# Side-chain swaps in a nanobody against Branchiostoma kinesin light chain

The nanobody covers a patch of Branchiostoma kinesin light chain where several helices meet their connecting loops. Prolines, histidines, tyrosines and isoleucines make up much of this surface, offering both nonpolar faces and hydrogen-bonding groups.

Target sequence: MMKAIYGETTTHPNIASSLNNIGKSWSDLGDQREAISYYKQSLKMMKAIYEKAVIYFEQSLKMRKAIYGATTPHPDIAVSLNNIGKCWSDLGDQTKAISYHKQSLKMMKAIDGETTPHPYIASSLNNIGACWSDLGDQRKAISYHEQSLKMMKAIYGETTPHPHIASSLNNIGLCWSDLGDGRKAISYYEQSLKMMKAIYGETTPHPDIAKSLSNIGTCWKHLGNHSKAMWYLKQSLDMMKVIYGDNPEHPDIAKVLNNIRSCKSTLHE

Starting nanobody: QVQLQESGGGLVQAGGSLRLSCAASGSLSGVIETGWYRQAPGKQREFVAISYGGRTEYAGSVKGRFTISRDNAKNTVYLQMNSLEPEDTAVYYCNVVDLRGAYWGQGTQVTVSA

Predicted structure:
């Protein structure tokens, strides 16, 4: 019998999403006071959902520790710790999130050994990296993402094109971009792009390929090469239009269009 | 530790279909990812399909023709292969990932004749 764990909390996410959409409509009409009011209501509702989820996961963790022993390494305890970490990250407390993710990581290493390649350990390292990136420490974020990448290569094959490896390369590229090293960012994005094209097909439309092209274009724009920027941004836009339709309100399409406008303005100067 | 055994491979003509099965020695509850990989003679192993977190991803060469699925009651992972091409000839490996590790099957041969 399947437990309806999501029943009560799923109605709140739908209402929060609807309030965000109403706020966006008011913002598009230029009424920022009304837009802010709806965004605040959405944020309050989402916060209540995650706070309730933390309570349930903490209760589950306490029960699992009582069942398995408070100090006994167990995969179910590691899952509970990771879930709590995700909730704290969603609540915006990245320091607490890191603490829980590190406890989960330590437990998994105690179960399987320090050097055993394991997809769940790789995921935990990636989660810690994302938390450090949100705290603004991009060098720590890169260190964790690189550890995750190394582990994923050990799991799936050093030279095997793989969606998880491509995603990890893109995450590292995002961190270098945030550090302001556009050249390193482009190197990682291009590695990810090459891998995704090998996986999905050279010309096959894919959301992650389109996003990587947009990221490369944005990096070239910030490096001052607006001709290269336009080339990548136009390829991204063309692919996004195939995937999402000609929808200028789509967040990713809107971002690319803004970057294209910026490049055209500079090129005319 | 979970042991995996693939079956359902064999010889098939181009355009035909096969269903590969991957029987697990233990429960698939707690499994976070299932996948299929293949290795043709003289080539490196390549990604075919994965299912994780409610998502599926396929290699471009098989998308629309292959479908990954599983049956938790039977502790079995499946790969339905339709519209087979000679380029699909390979040893196919099942992969299962849970919280304790990644497990690989021994492989099953698929041969697609022109």
């Amino acid at each position: 019998m399947m437990k309806a764990i999501y029943g009560e909390t799923t109605t709140h996410p739908n209402i929060a999403s609807s309030l965000n959409n109403i706020g966006k409509s008011w913002s598009d009409l230029g009424d920022q006071r009304e837009a802010i009011s709806y965004y605040k209501q959405s944020l309050k509702m989402m916060k209540a959902i995650y706070e309730k989820a933390v309570i349930y996961f903490e209760q589950s963790l306490k029960m699992r520790k009582a069942i398995y022993g408070a100090t006994t390494p167990h995969p179910d305890i590691a899952v509970s710790l990771n879930n709590i970490g995700k909730c704290w990250s969603d609540l915006g407390d990245q320091t607490k999130a890191i603490s829980y993710h590190k406890q989960s990581l330590k437990m998994m290493k105690a179960i399987d050994g320090e050097t055993t390649p394991h997809p769940y350990i790789a995921s935990s390292l990636n989660n810690i990296g994302a938390c450090w990136s949100d705290l603004g420490d991009q060098r720590k974020a890169i260190s964790y993402h690189e550890q995750s990448l190394k582990m994923m290569k050990a799991i799936y094959g050093e030279t095997t094109p793989h969606p998880h490896i491509a995603s990890s390369l893109n995450n590292i590229g995002l961190c270098w971009s945030d550090l302001g090293d556009g050249r390193k960012a482009i190197s990682y994005y291009e590695q990810s792009l090459k891998m995704m094209k090998a996986i999905y097909g050279e010309t096959t439309p894919h959301p992650d390929i389109a996003k990587s092209l947009s990221n490369i274009g944005t990096c070239w724009k910030h490096l001052g090469n607006h001709s290269k920027a336009m080339w990548y941004l136009k390829q991204s836009l063309d692919m996004m239009k195939v995937i999402y339709g000609d929808n200028p309100e789509h967040p990713d399409i809107a971002k690319v269009l803004n970057n294209i406008r910026s490049c055209k303005s500079t090129l005319h100067e | 530790q979970v042991q995996l055994q693939e079956s359902g491979g064999g010889l098939v003509q181009a355009g035909g279909s096969l269903r590969l099965s991957c029987a697990a020695s233990g429960s698939l509850s707690g499994v976070i990812e299932t996948g299929w990989y293949r290795q043709a003679p003289g080539k490196q192993r390549e990604f075919v399909a994965i299912s994780y977190g409610g998502r599926t991803e396929y290699a471009g060469s098989v998308k629309g023709r292959f479908t990954i699925s599983r049956d938790n009651a039977k502790n079995t992972v499946y790969l339905q292969m339709n519209s087979l091409e000679p380029e699909d000839t390979a040893v196919y490996y099942c992969n299962v990932v849970d919280l304790r590790g990644a497990y690989w099957g021994q492989g099953t041969q698929v041969t697609v004749s022109a």

Numbering runs sequentially along each chain and follows no antibody scheme. Nothing here is measured: the structures are predicted, and each outcome comes from comparing how their interfaces score.

## 1. I50→P

The CDR2 swap I50→P is far inferior to the starting design by the score. The isoleucine rests against target P163, whereas the proline variant cannot be placed reliably on the target. Proline lacks a backbone amide hydrogen and may disturb the strand here.

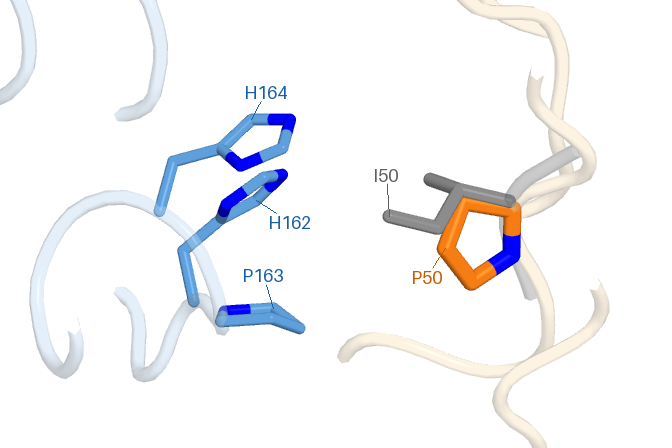
I50→P beside target H162, P163 and H164, with the old side chain gray, the new one orange and target residues blue. The close-ups each come from a single predicted structure, whose polar contacts are dashed; a bond that most other predictions lack is treated as absent in the text.

## 2. E33→P/N95→L

E33→P/N95→L, in CDR1 and CDR3, is predicted to weaken binding greatly. Binder E33 hydrogen-bonds to target Y156 and H164, while binder N95 only grazes that tyrosine. The variant yields no trustworthy complex. Losing the glutamate's bonds is a plausible cause, though neither swap is tested alone.

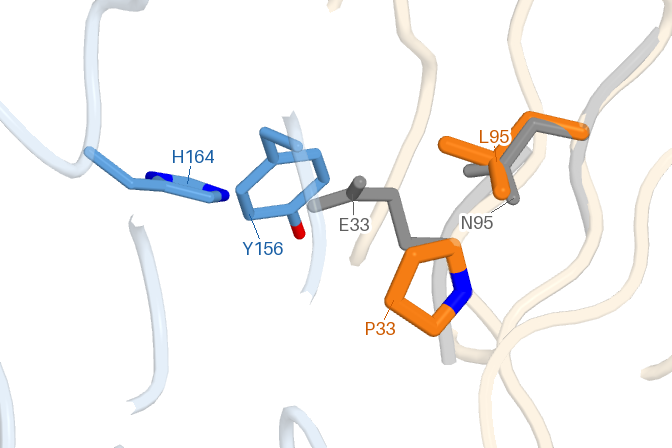
E33→P/N95→L laid onto the earlier design's pose, with target Y156 and H164.

## 3. Y52→Q/A102→W

Pairing Y52→Q in CDR2 with A102→W in CDR3 gives a variant that is inferior by the score. Glutamine hardly reaches target H164, against which the tyrosine lies. Tryptophan meets target I155 in place of P119, and binder R100 leaves target P75. Either swap could be responsible.

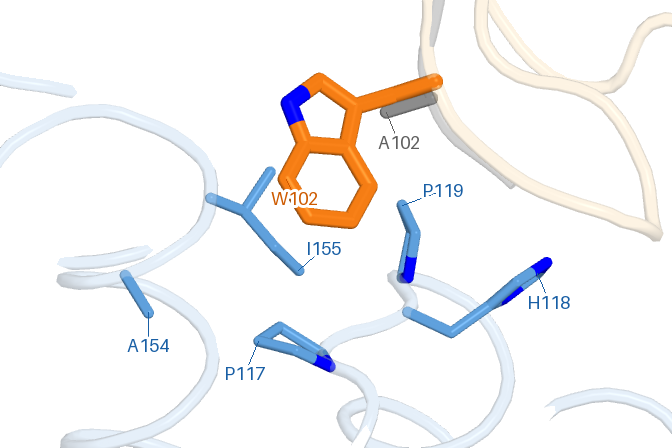
A102→W near target P117, H118, P119, A154 and I155.

## 4. D98→Y/L99→F

The CDR3 pair D98→Y/L99→F leaves predicted binding about the same. Phenylalanine keeps the leucine's contacts with target P75, V79 and Y120 and its backbone hydrogen bond to target H118, and also reaches target A78 and M108. The aspartate only brushes H118, and the tyrosine finds no steady partner. The wider contact brings no net benefit in this pairing.

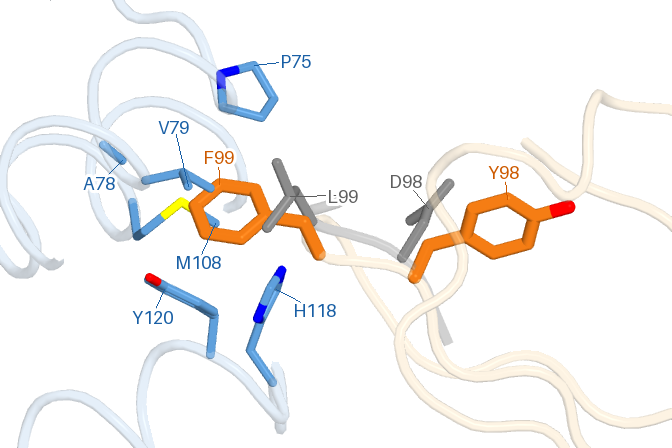
D98→Y/L99→F with target P75, A78, V79, M108, H118 and Y120.

## 5. L99→W

L99→W is about level with the starting design by the score. Tryptophan covers the same target residues, P75, V79 and Y120, and preserves the backbone bond to H118, while binder R100 loses touch with P75. Extra bulk seems tolerated but unrewarded.

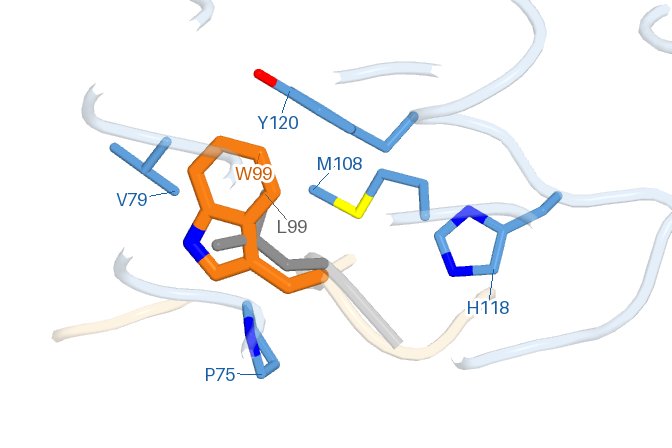
L99→W among target P75, V79, M108, H118 and Y120.

## 6. G101→T

With G101→T in CDR3, binding is predicted to weaken. The glycine backbone hydrogen-bonds to target H118; threonine loses that bond and merely skims target P119. Binder L99 also parts from target P75, suggesting that the loop relies on glycine's small size or flexibility to sit closely.

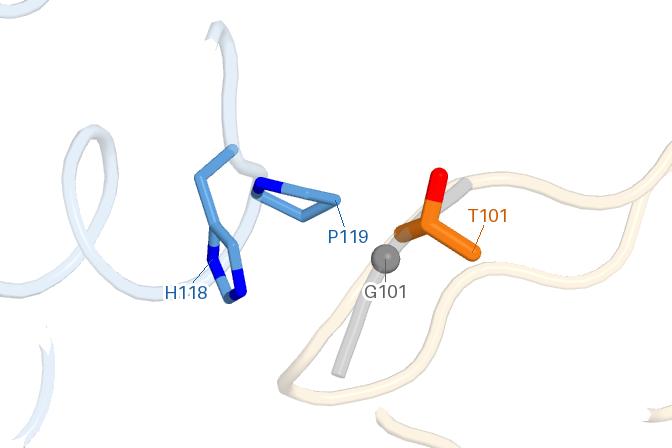
G101→T beside target H118 and P119.

## 7. Y52→I

By the score, the CDR2 swap Y52→I is inferior. The tyrosine's contact with target H164 dwindles to a faint touch. A short, branched side chain probably cannot replace a broad aromatic ring against the histidine, which also fits the earlier glutamine variant.

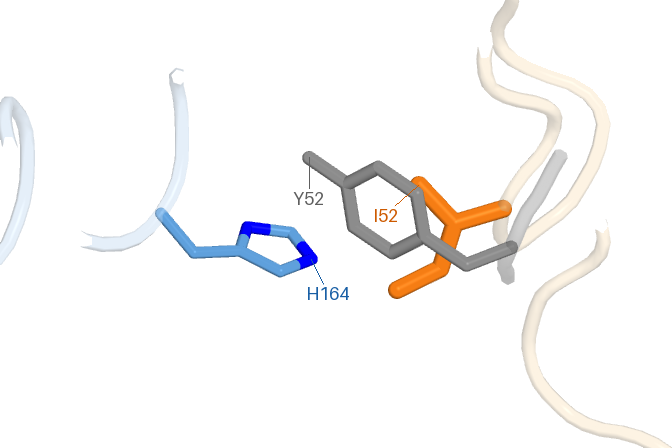
Y52→I next to target H164.

## 8. L99→Y/G101→Y

L99→Y/G101→Y is predicted to weaken binding sharply. Both original CDR3 residues bond to target H118 through their backbones, and the variant has no dependable placement. Since position 99 accepts other aromatic rings, suspicion falls on replacing the glycine, although this pair does not isolate it.

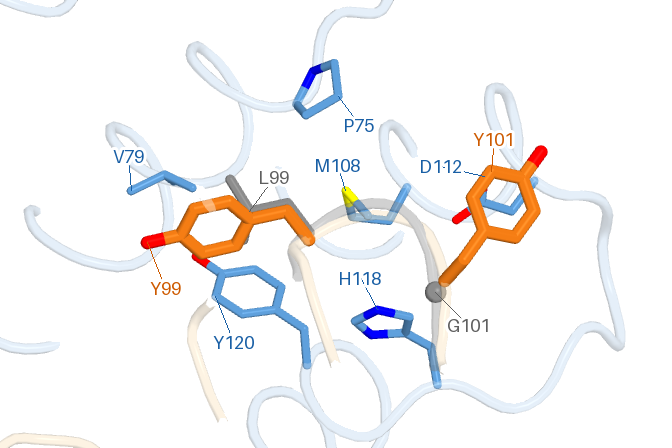
L99→Y/G101→Y with target P75, V79, M108, D112, H118 and Y120.

## 9. R100→F

R100→F, also in CDR3, is inferior by the score. Phenylalanine retains the contact with target P75 and the backbone bond to H118, but neighboring binder L99 loses its own bond to that histidine. The ring may shift the loop, and arginine's charge may better suit nearby target D112.

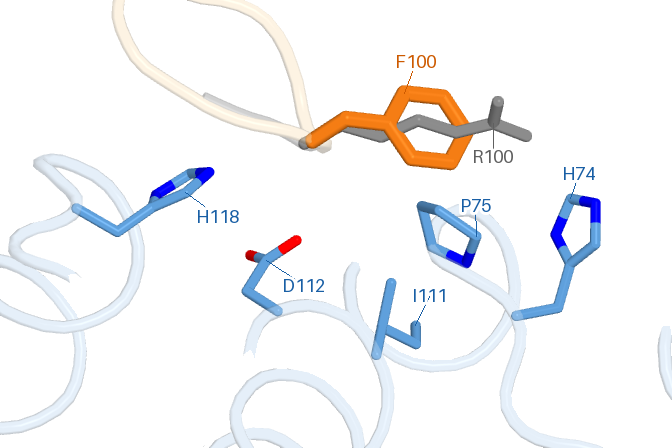
R100→F near target H74, P75, I111, D112 and H118.

## 10. L99→K

Predicted binding is essentially unchanged by L99→K. Lysine maintains the contacts with target P75, V79 and Y120, presumably through its hydrocarbon stem, and keeps the backbone bond to H118. It adds a salt bridge to target D76, whose value may be offset by the cost of shedding water. The starting design remains the best design so far.

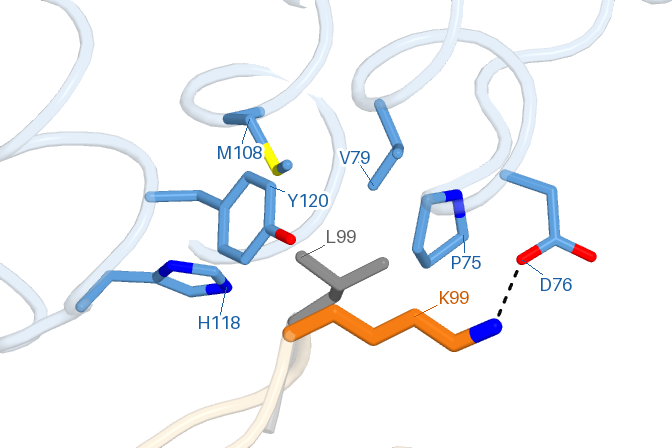
L99→K among target P75, D76, V79, M108, H118 and Y120.

## 11. I32→L/D98→L

I32→L/D98→L, in CDR1 and CDR3, is superior by the score. Binder L32 lies against target Y120, as the isoleucine does. Position 98 goes from a glancing contact with target H118 to a backbone hydrogen bond, while binder R100 gives up its bond to that residue. This suggests a small loop rearrangement, but neither swap can be credited alone. Both are carried forward in the best design so far.

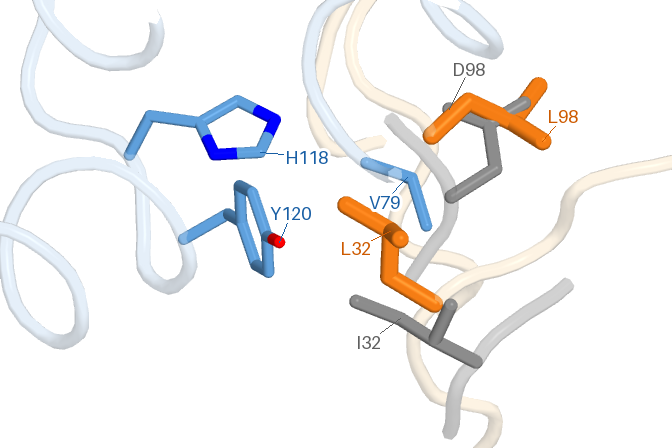
I32→L/D98→L with target V79, H118 and Y120.

## 12. V97→L

Adding V97→L in CDR3 is predicted to strengthen binding. Valine meets only target P119, while the longer leucine also reaches Y6, I155 and Y156, apparently filling a nonpolar recess.

Nearby, binder L32 gains contact with target P119, binder A102 meets target I155, and framework W104 hydrogen-bonds to the I155 backbone. Binder I50 eases off target P163, and binder L98 loses its bond to target H118. The swap joins the best design so far.

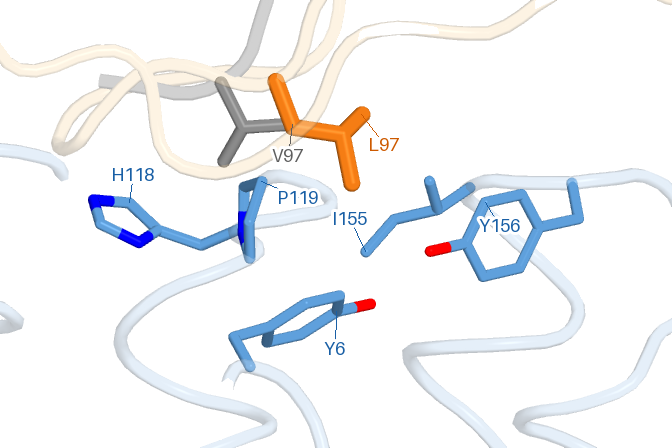
V97→L among target Y6, H118, P119, I155 and Y156.

## 13. Y52→N/G101→F

Y52→N/G101→F is far inferior to the best design so far by the score. Before the swaps, binder Y52 leans on target H164, and binder G101 now just skirts target P117 and P119. No credible complex emerges afterward. Both positions are sensitive to other single swaps, so both may contribute.

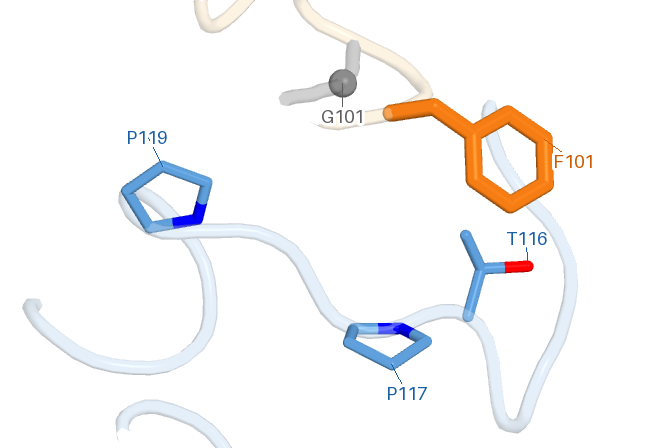
G101→F near target T116, P117 and P119.

## 14. L97→A

Trimming CDR3 with L97→A is predicted to weaken binding. Alanine keeps target P119 but loses Y6, I155 and Y156. Binder L32, A102 and W104 also lose packing against target P119, I155 and Y156, respectively. Backbone bonds from binder L98 and G101 to target H118 return without making up the loss, supporting the idea that filling the recess matters.

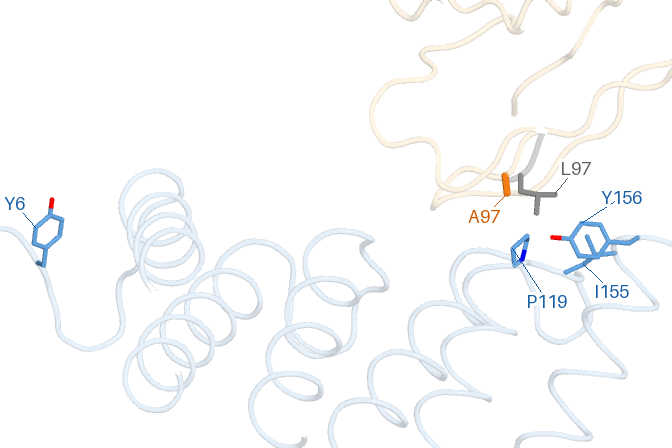
L97→A with target Y6, P119, I155 and Y156.

## 15. E57→Y/L99→I

The variant E57→Y/L99→I, in CDR2 and CDR3, is greatly inferior by the score. The glutamate's hydrogen bond to target Y200 gives way to a marginal contact. Isoleucine preserves the leucine's interactions and adds target M108, while binder R100 gains target I111. Given the tolerance of position 99, the lost bond is the likelier cause.

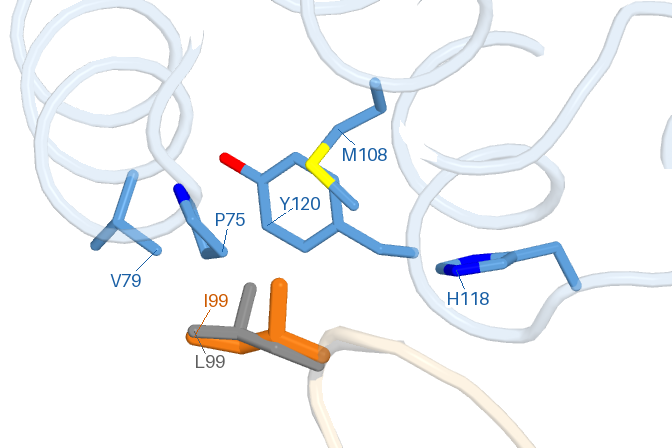
L99→I among target P75, V79, M108, H118 and Y120.

## 16. I50→F

I50→F in CDR2 is predicted to weaken binding. The isoleucine now makes only light contact with target H162, P163 and H164, and phenylalanine presses against all of them. Binder A102, however, loses target P119. The contacts do not clearly explain the result; the ring may nudge the nanobody out of position.

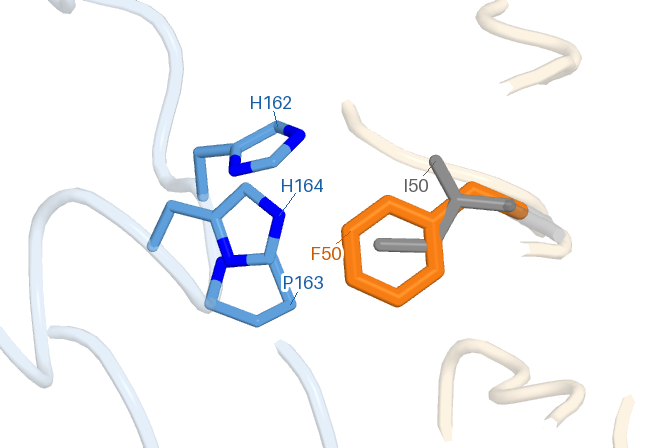
I50→F beside target H162, P163 and H164.

## 17. E57→G

By the score, E57→G in CDR2 is far inferior. Glycine removes the carboxylate that bonds to target Y200, and the variant's position on the target becomes uncertain. Together with the tyrosine variant, this suggests that the glutamate is an anchor.

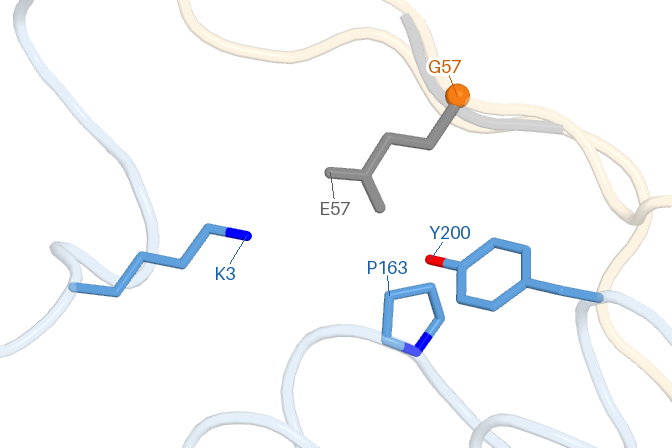
E57→G laid onto the earlier design's pose, with target K3, P163 and Y200.

## The final design and what the target favors

The best design overall carries I32→L/V97→L/D98→L. It is far superior to the start by the score, and its interface is predicted with confidence.

Final sequence: QVQLQESGGGLVQAGGSLRLSCAASGSLSGVLETGWYRQAPGKQREFVAISYGGRTEYAGSVKGRFTISRDNAKNTVYLQMNSLEPEDTAVYYCNVLLLRGAYWGQGTQVTVSA

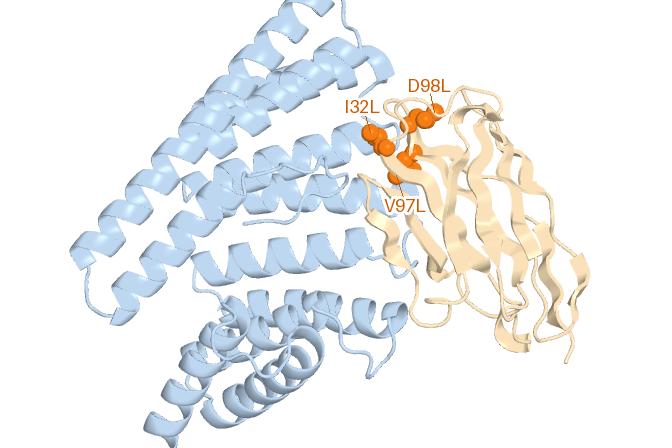
The final complex, with the target pale blue, the binder pale orange and the side chains of I32→L/V97→L/D98→L as orange spheres.

The predictions favor a nonpolar side chain at binder position 97 long enough to span target Y6, P119, I155 and Y156, with leucine ahead of valine and alanine. Leucines at binder positions 32 and 98 are favored as a pair. The predictions also favor keeping the binder's E57 for target Y200, aromatic Y52 for target H164, and R100, which forms a salt bridge with target D112 in the final model. Binder E33, bonded to target Y156 and H164, looks worth keeping too, on the evidence of one double swap.

The nanobody framework supplies further contacts, none tested by a swap: Y37 with target Y156 and H162, F47 with P163 and I199, G60 with the I199 backbone, and W104 with I155 and Y156. Binder position 99 accepts several sizeable side chains against target P75, V79 and Y120 without a predicted gain.

The predictions argue against replacing binder G101 with anything larger, putting proline or phenylalanine at position 50, or giving up the hydrogen-bonding glutamates. Added contacts alone are a poor guide: on this surface, extra bulk appears to help where there is a recess to fill and the neighboring residues can settle in with it.